The most distinctive feature of this site is a lysine held between two methionines, the residue that carries biotin in this family of proteins. It belongs to the biotin carboxyl carrier protein subunit of bacterial acetyl-CoA carboxylase, and a three-helix minibinder of 77 residues was modelled against it. Every effect reported here rests on how a structure prediction model judged the interface; the structures are computed too, and nothing was measured.

Target sequence: MVELRVEADLAGAVWKLTATPGEALAEGDPILILESMKMEIPVESPCAAKLVALHVAEGEVVREGQLLATLTRD

Starting design: SKLERRRKIRLAIKIAMMIMTGIKGSKDKKEIEELMKILDNFVEQVKKDYPGDPLVNQLYKAYLEFKKEVEERLKKQ

This is the structural model for those sequences.
């Protein structure tokens, strides 16, 4: 099991949490959507992985580099 | 690769947003006009490089609205 950190690559507000802890995700599957400058920007899983935890809530303002989610893969 | 393409698109969006932020923070009409020209050229190239990409389409839409707002702002000066 390899733990993966998913960090924000840009600042914004959490518009929607799209994945649920325990969910299996494929590469490119959305974990959550950030809103910034009127754009809805998905934060995507980098690979096939399982979502372990979400560290942010809908409506939360996040900064670049902020930990958003923890994934695991084999 | 699909992952590399996504990284490049997200970087392009981040760059466009940085330029837009610079325009919003500027009080110098010439600087605003120069930065808008840079933004115009950059967004045009991104659209050409990634035709049909949903996130690039969102960027283009946001850019058009931003451009309109800047043009209106410059009229008031």
């Amino acid at each position: 099991m390899v733990e993966l950190r998913v960090e924000a690559d840009l600042a914004g507000a959490v518009w929607k949490l799209t994945a649920t802890p325990g969910e299996a995700l494929a590469e490119g599957d959305p974990i959550l959507i950030l809103e910034s400058m009127k754009m809805e920007i998905p934060v995507e899983s980098p690979c096939a992985a399982k979502l372990v935890a979400l560290h942010v809530a809908e409506g939360e303002v996040v900064r670049e580099g902020q930990l958003l989610a923890t994934l695991t893969r084999d | 690769s699909k992952l590399e393409r996504r990284r490049k698109i997200r970087l392009a969006i981040k760059i466009a947003m940085m330029i837009m932020t610079g325009i919003k923070g500027s009080k110098d009409k010439k600087e605003i006009e120069e930065l808008m020209k840079i933004l115009d050229n950059f967004v045009e190239q991104v659209k050409k490089d990634y035709p049909g990409d949903p996130l690039v389409n969102q960027l283009y839409k946001a850019y058009l609205e931003f451009k309109k707002e800047v043009e209106e702002r410059l009229k008031k000066q």

The lysine is K38, and its neighbors are M37 and M39. Acidic residues (D9, E27, E40, E44) surround this greasy patch. In the starting model, the binder's helix 1 set R6 against E44, R10 against D9 and K14 against E64, all as salt bridges, while I13, M17 and M20 covered the methionines. Helix 3 added L55 on I41, L59 on M39, Q58 on M39 and E40, and E65 and E69 paired with K38. The starting design was the first parent.

### Candidate 1: K14N

K14, on the binder's helix 1, formed a salt bridge with the target's E64. The substitution put a shorter, neutral side chain there. In the prediction, this candidate came out far behind the parent, which was kept. N14 hydrogen-bonded to the backbone of D9 and lay against L10, but the salt bridge was gone. Losing the positive charge beside acidic residues is the likely reason.

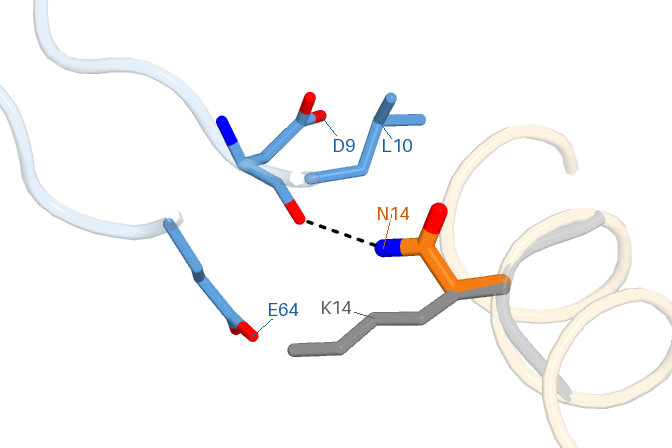
Close-up of K14N, with the old side chain gray, the new one orange and the target's D9, L10 and E64 blue. Throughout, dashed lines are the polar contacts of just the one model drawn; a bond that most other predictions lack is treated as absent in the text.

### Candidate 2: L3I, K14R, L55I, L59Y

Four substitutions were made together. L3 had only a slight contact with E27 and P46, K14 paired with E64, L55 lay on I41, and L59 covered M39. The candidate came out far behind in the prediction, so the parent was unchanged. The model offered no arrangement that could be trusted, and the loss cannot be assigned to any one of the four.

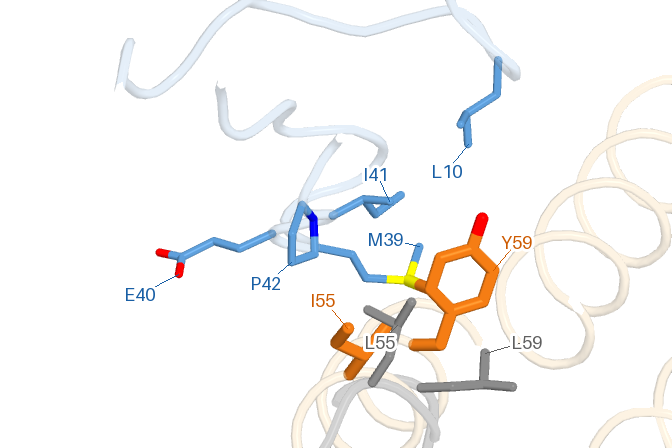
Close-up of L55I and L59Y near the target's L10, M39, E40, I41 and P42.

### Candidate 3: R10I, I13V, E34R, D40M

On helix 1, R10 formed a salt bridge with D9 and a hydrogen bond to the backbone of P42, and I13 sat on M39. E34 and D40, on helix 2, had no steady target contact. This candidate came out ahead in the prediction and became the parent, carrying all four substitutions. I10 now packed against D9, and V13 stayed on M39. R6 gained a hydrogen bond to the backbone of P42, and K14 one to that of D9. Added hydrophobic surface at position 10 may have helped, but the four changes were never separated.

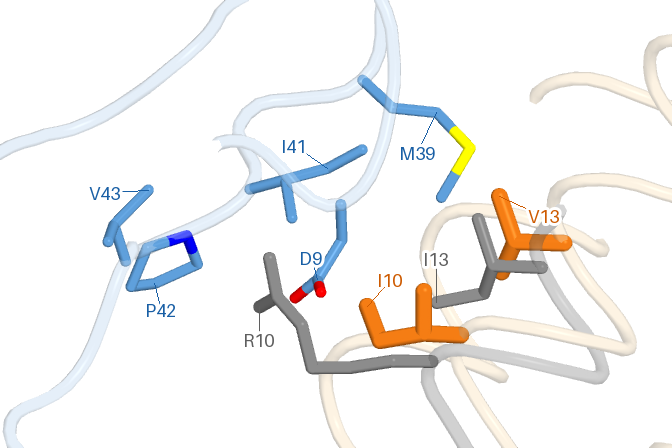
Close-up of R10I and I13V near the target's D9, M39, I41, P42 and V43.

### Candidate 4: K14F

In the new parent, K14 paired with E64, hydrogen-bonded to the backbone of D9 and rested on L10. The substitution replaced it with a large, uncharged aromatic ring. Far behind is where the prediction placed it, and the parent stood. No reliable pose came with the result, so the new contacts are unknown; the missing positive charge is again the simplest explanation.

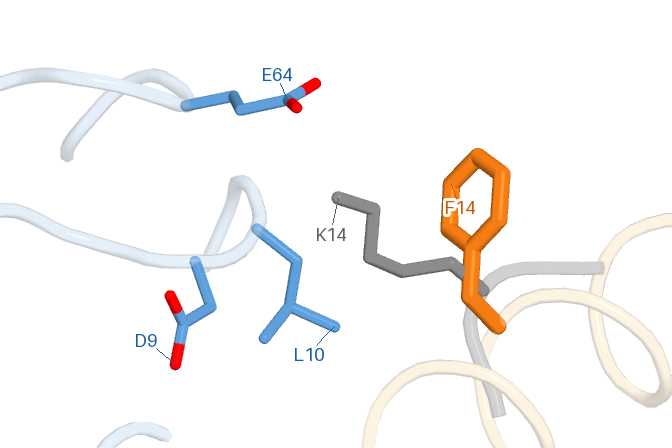
Close-up of K14F near the target's D9, L10 and E64.

### Candidate 5: R6L, L55K, Q58L, L59M

R6 held E44 by a salt bridge and hydrogen-bonded to the backbone of P42. On helix 3, L55 covered M39 and I41, Q58 hydrogen-bonded to the backbone of E40, and L59 lay on M39. With all four replaced, the candidate came out far behind in the prediction, and the parent was retained. The model settled on no dependable pose. R6L removed a charge facing E44, which may have contributed, but no single change can be blamed.

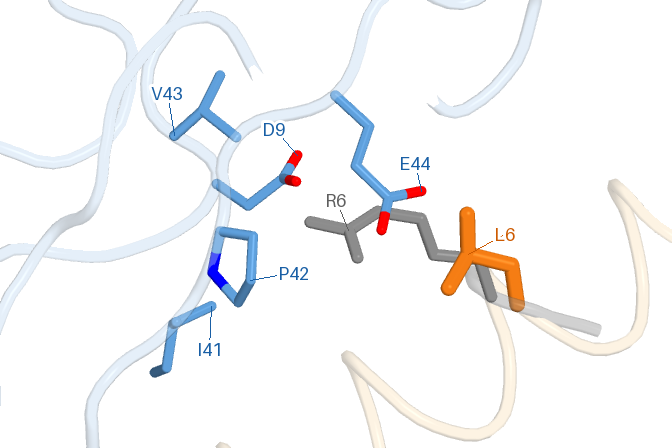
The R6L variant laid onto the earlier design's pose, near the target's D9, I41, P42, V43 and E44.

### Candidate 6: R6S

This substitution tested position 6 alone, replacing the arginine that bridged to E44 and bonded to the backbone of P42 with a small polar residue. It came out plainly behind in the prediction; the parent remained. S6 kept a hydrogen bond to E44, and the backbone of L3 gained one to E27, but L55 lost its contact with M39. Serine is short and uncharged, so it probably replaced only part of what arginine supplied.

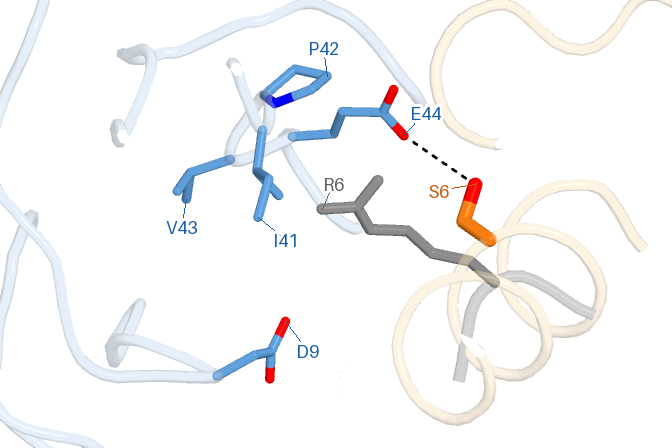
Close-up of R6S near the target's D9, I41, P42, V43 and E44.

### Candidate 7: K2R

K2, near the start of helix 1, only grazed E27. The substitution kept the positive charge on a larger side chain. It came out ahead in the prediction, and R2 was carried forward in a new parent. R2 packed against E27 and formed a salt bridge with E44, while R6 gained a second salt bridge, to D9. A bigger cationic group probably suits this acidic edge better.

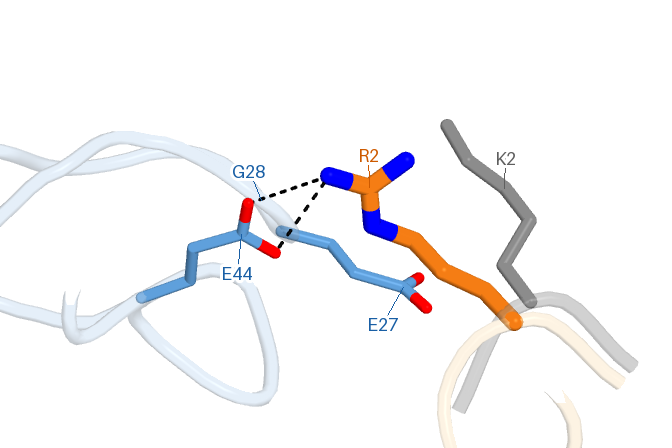
Close-up of K2R near the target's E27, G28 and E44.

### Candidate 8: V13A

V13 covered M39 from the middle of helix 1, and the substitution trimmed it to a methyl group. The prediction put this candidate plainly behind, leaving the parent in place. A13 still touched M39, but R2 lost its packing on E27 and I10 its packing on D9. Alanine probably offers too little hydrophobic surface here.

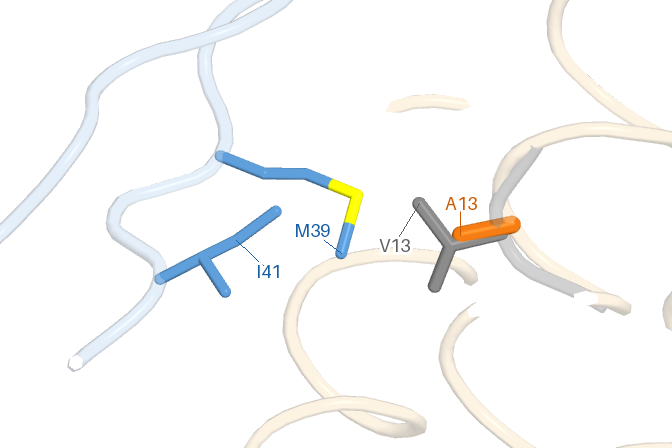
Close-up of V13A near the target's M39 and I41.

### Candidate 9: R6Y, R7E, I10M, G22A

R6 now bridged to both D9 and E44 and bonded to the backbone of P42; I10 packed on D9. R7 and G22 had no steady target contact. Together, the substitutions came out far behind in the prediction, and the parent was kept. Y6 retained the P42 backbone bond and its packing on E44 but lost both salt bridges. M10 added contact with I41, while M17 lost L10. The lost charge at position 6 is a plausible factor, though not an isolated one.

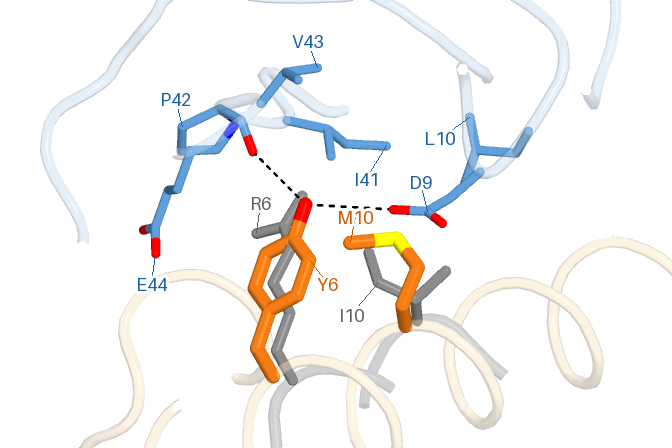
Close-up of R6Y and I10M near the target's D9, L10, I41, P42, V43 and E44.

### Candidate 10: Q58K

Q58, on helix 3, packed on E40 and hydrogen-bonded to its backbone. The substitution introduced a positive charge beside that acidic residue. Even so, the candidate came out far behind in the prediction, and the parent did not change. K58 kept the backbone bond and gained a salt bridge with E40. Elsewhere, R2 lost its packing on E27 and L3 its contact with P46. These contacts do not explain so large a drop.

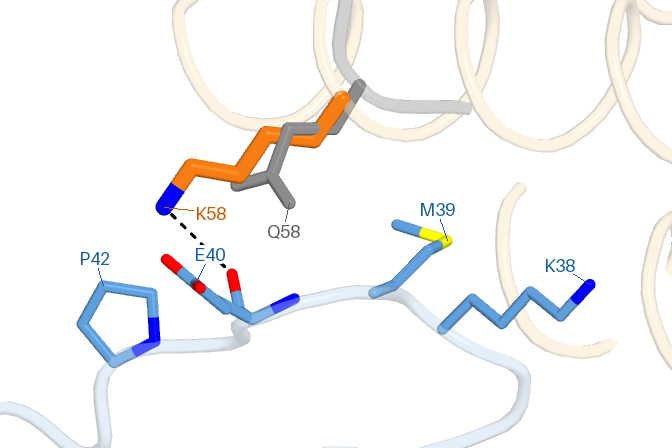
Close-up of Q58K near the target's K38, M39, E40 and P42.

### Candidate 11: R2Q, L3M, L59A, E65Q

R2 packed on E27 and bridged to E44, L3 lay on P46, L59 covered M39, and E65 was only loosely near K38. All four were replaced at once. The result was far behind in the prediction, and the parent held. M3 still met P46, but Q2 and A59 made only slight contact with E27 and M39, and Q65 had none that was steady. Lost charge and lost hydrophobic surface may both matter; their shares are unknown.

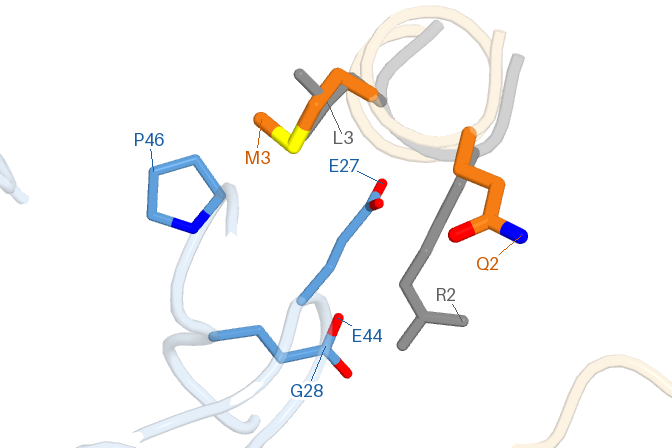
Close-up of R2Q and L3M near the target's E27, G28, E44 and P46.

### Candidate 12: R6I

Here R6, with its salt bridges to D9 and E44 and its bond to the backbone of P42, was exchanged for a purely hydrophobic residue. The candidate came out far behind in the prediction, so the parent stayed. I6 made only marginal contact with E44; L3 lost P46, and E69 lost its salt bridge with K38. An uncharged side chain cannot pair with the two acids, which probably accounts for much of the loss.

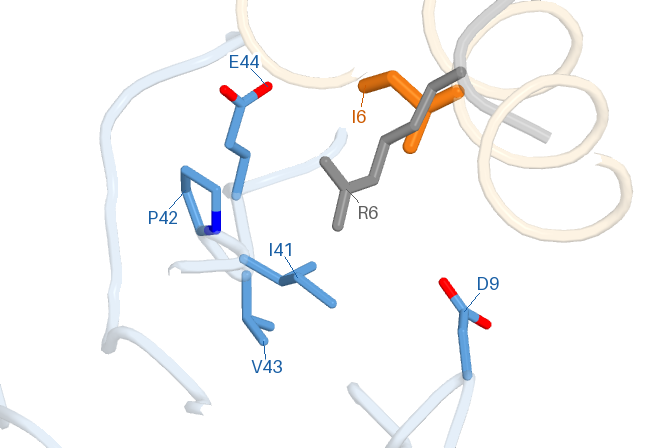
Close-up of R6I near the target's D9, I41, P42, V43 and E44.

### Candidate 13: K75A

K75 sits near the end of helix 3 and had no steady contact with the target. The substitution removed its charge and most of its length. It came out level with the parent in the prediction and was not carried forward. A75 touched nothing on the target either, which fits a position outside the interface.

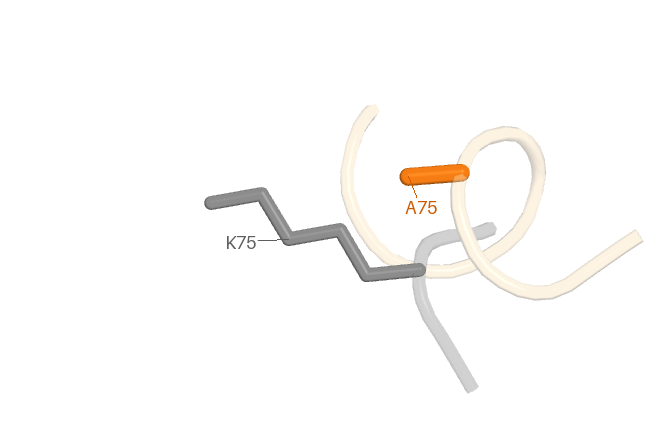
Close-up of K75A, with no target residue close enough to be drawn.

### Candidate 14: R2L

R2 packed on E27 and bridged to E44; leucine kept some bulk but no charge. In the prediction, the candidate came out plainly behind, and R2 remained in the parent. L2 still packed on E27, but the link to E44 was gone, as was E69's salt bridge with K38. Bulk without charge seems a poor match for these acids.

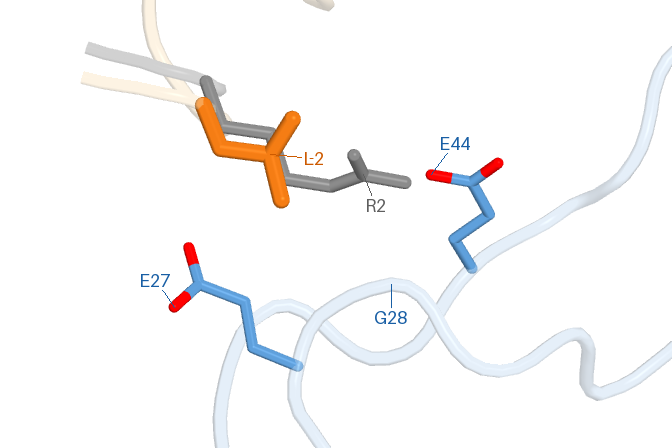
Close-up of R2L near the target's E27, G28 and E44.

### Candidate 15: K14L

K14 combined a salt bridge to E64, a hydrogen bond to the backbone of D9 and packing on L10. The substitution could preserve only the last of these. Far behind in the prediction, it left the parent as it was. L14 did rest on L10, but L3 lost P46 and R6 lost its bridge to D9. Hydrophobic contact apparently did not make up for the missing charge.

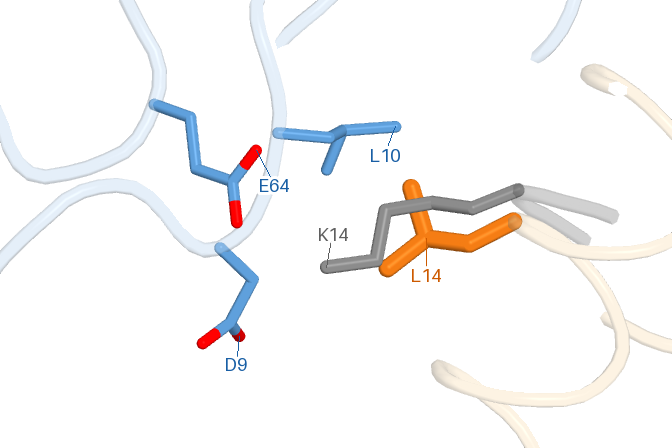
Close-up of K14L near the target's D9, L10 and E64.

### Candidate 16: Q58N

Q58 packed on E40 and hydrogen-bonded to its backbone. Asparagine carries the same amide group on a shorter side chain. The candidate came out plainly behind in the prediction, and the parent kept its glutamine. N58 lay on M39 and no longer bonded to the E40 backbone, perhaps because it was too short.

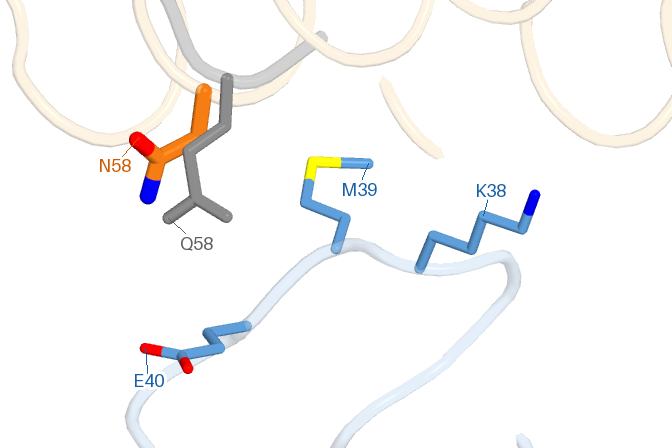
Close-up of Q58N near the target's K38, M39 and E40.

### Candidate 17: L3F

L3 packed on P46 at the edge of the site, and the substitution enlarged it to an aromatic ring. The prediction placed it plainly behind, with the parent retained. F3 had no steady target contact, so the larger ring may simply not have been accommodated.

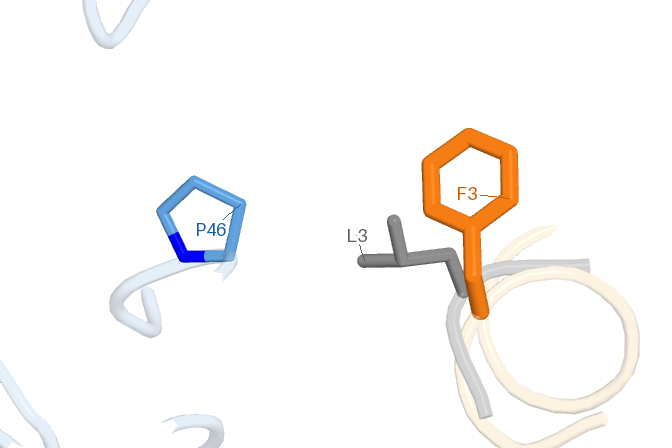
Close-up of L3F near the target's P46.

### Candidate 18: M17V

M17, on helix 1, touched L10, S36 and M37. The substitution swapped a long, flexible side chain for a compact one. It came out ahead in the prediction, and V17 entered the parent. V17 met S36, M37, M39 and I41, though not L10. R7 picked up a salt bridge with E27, while R2 lost its contacts with E27 and E44, and L3 moved from P46 to E27. The compact hydrophobic residue probably suits the methionine patch.

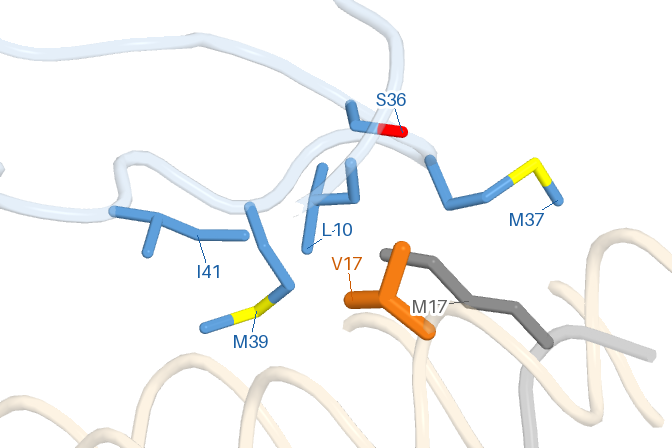
Close-up of M17V near the target's L10, S36, M37, M39 and I41.

### Candidate 19: E65Q

E65, on helix 3, formed a salt bridge with K38. Glutamine is similar in size but neutral. The candidate came out level in the prediction, and the parent was not replaced. Q65 made only a faint contact with K38, so this charge pair appears to add little by itself, perhaps because E69 also faces K38.

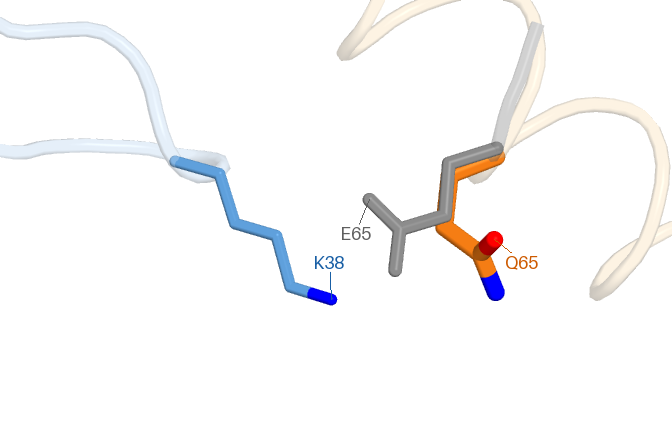
Close-up of E65Q near the target's K38.

### Final design

The best design overall was the parent left after M17V. It carries K2R, R10I, I13V, M17V, E34R and D40M, and came out far ahead of the starting design in the prediction.

Final design: SRLERRRKIILAVKIAVMIMTGIKGSKDKKEIERLMKILMNFVEQVKKDYPGDPLVNQLYKAYLEFKKEVEERLKKQ

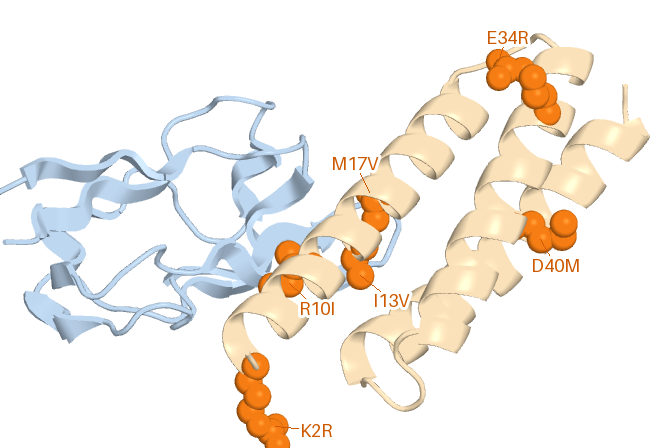
The whole final complex, with the target pale blue, the binder pale orange and the side chains that differ from the start as orange spheres.

### What this target wants from a binder

The predictions favor a greasy center with a positively charged rim. The center is the target's M37, M39 and I41, met by V13, V17 and M20 on helix 1 and by L55 and L59 on helix 3. Compact hydrophobic residues did well at 13 and 17, but alanine at 13 was too small. L55 and L59 were changed only in groups that fell far behind, so their own weight is uncertain. I10 arrived within a favorable group and is likewise unproven alone.

The rim needs cations. R6 faces E44, and K14 faces D9 in the final model; every replacement that removed either charge fell behind. Arginine at 14 was tried only in a group, so it remains open. Arginine at position 2 was favored over lysine and leucine, although R7 holds E27 in the final model.

Position 58 favors glutamine: lysine and asparagine both fell behind, lysine for reasons the contacts do not show. Leucine suits position 3 better than phenylalanine. The predictions advise against neutral residues at 6 and 14, and against relying on the K38 salt bridge from E65 for much gain.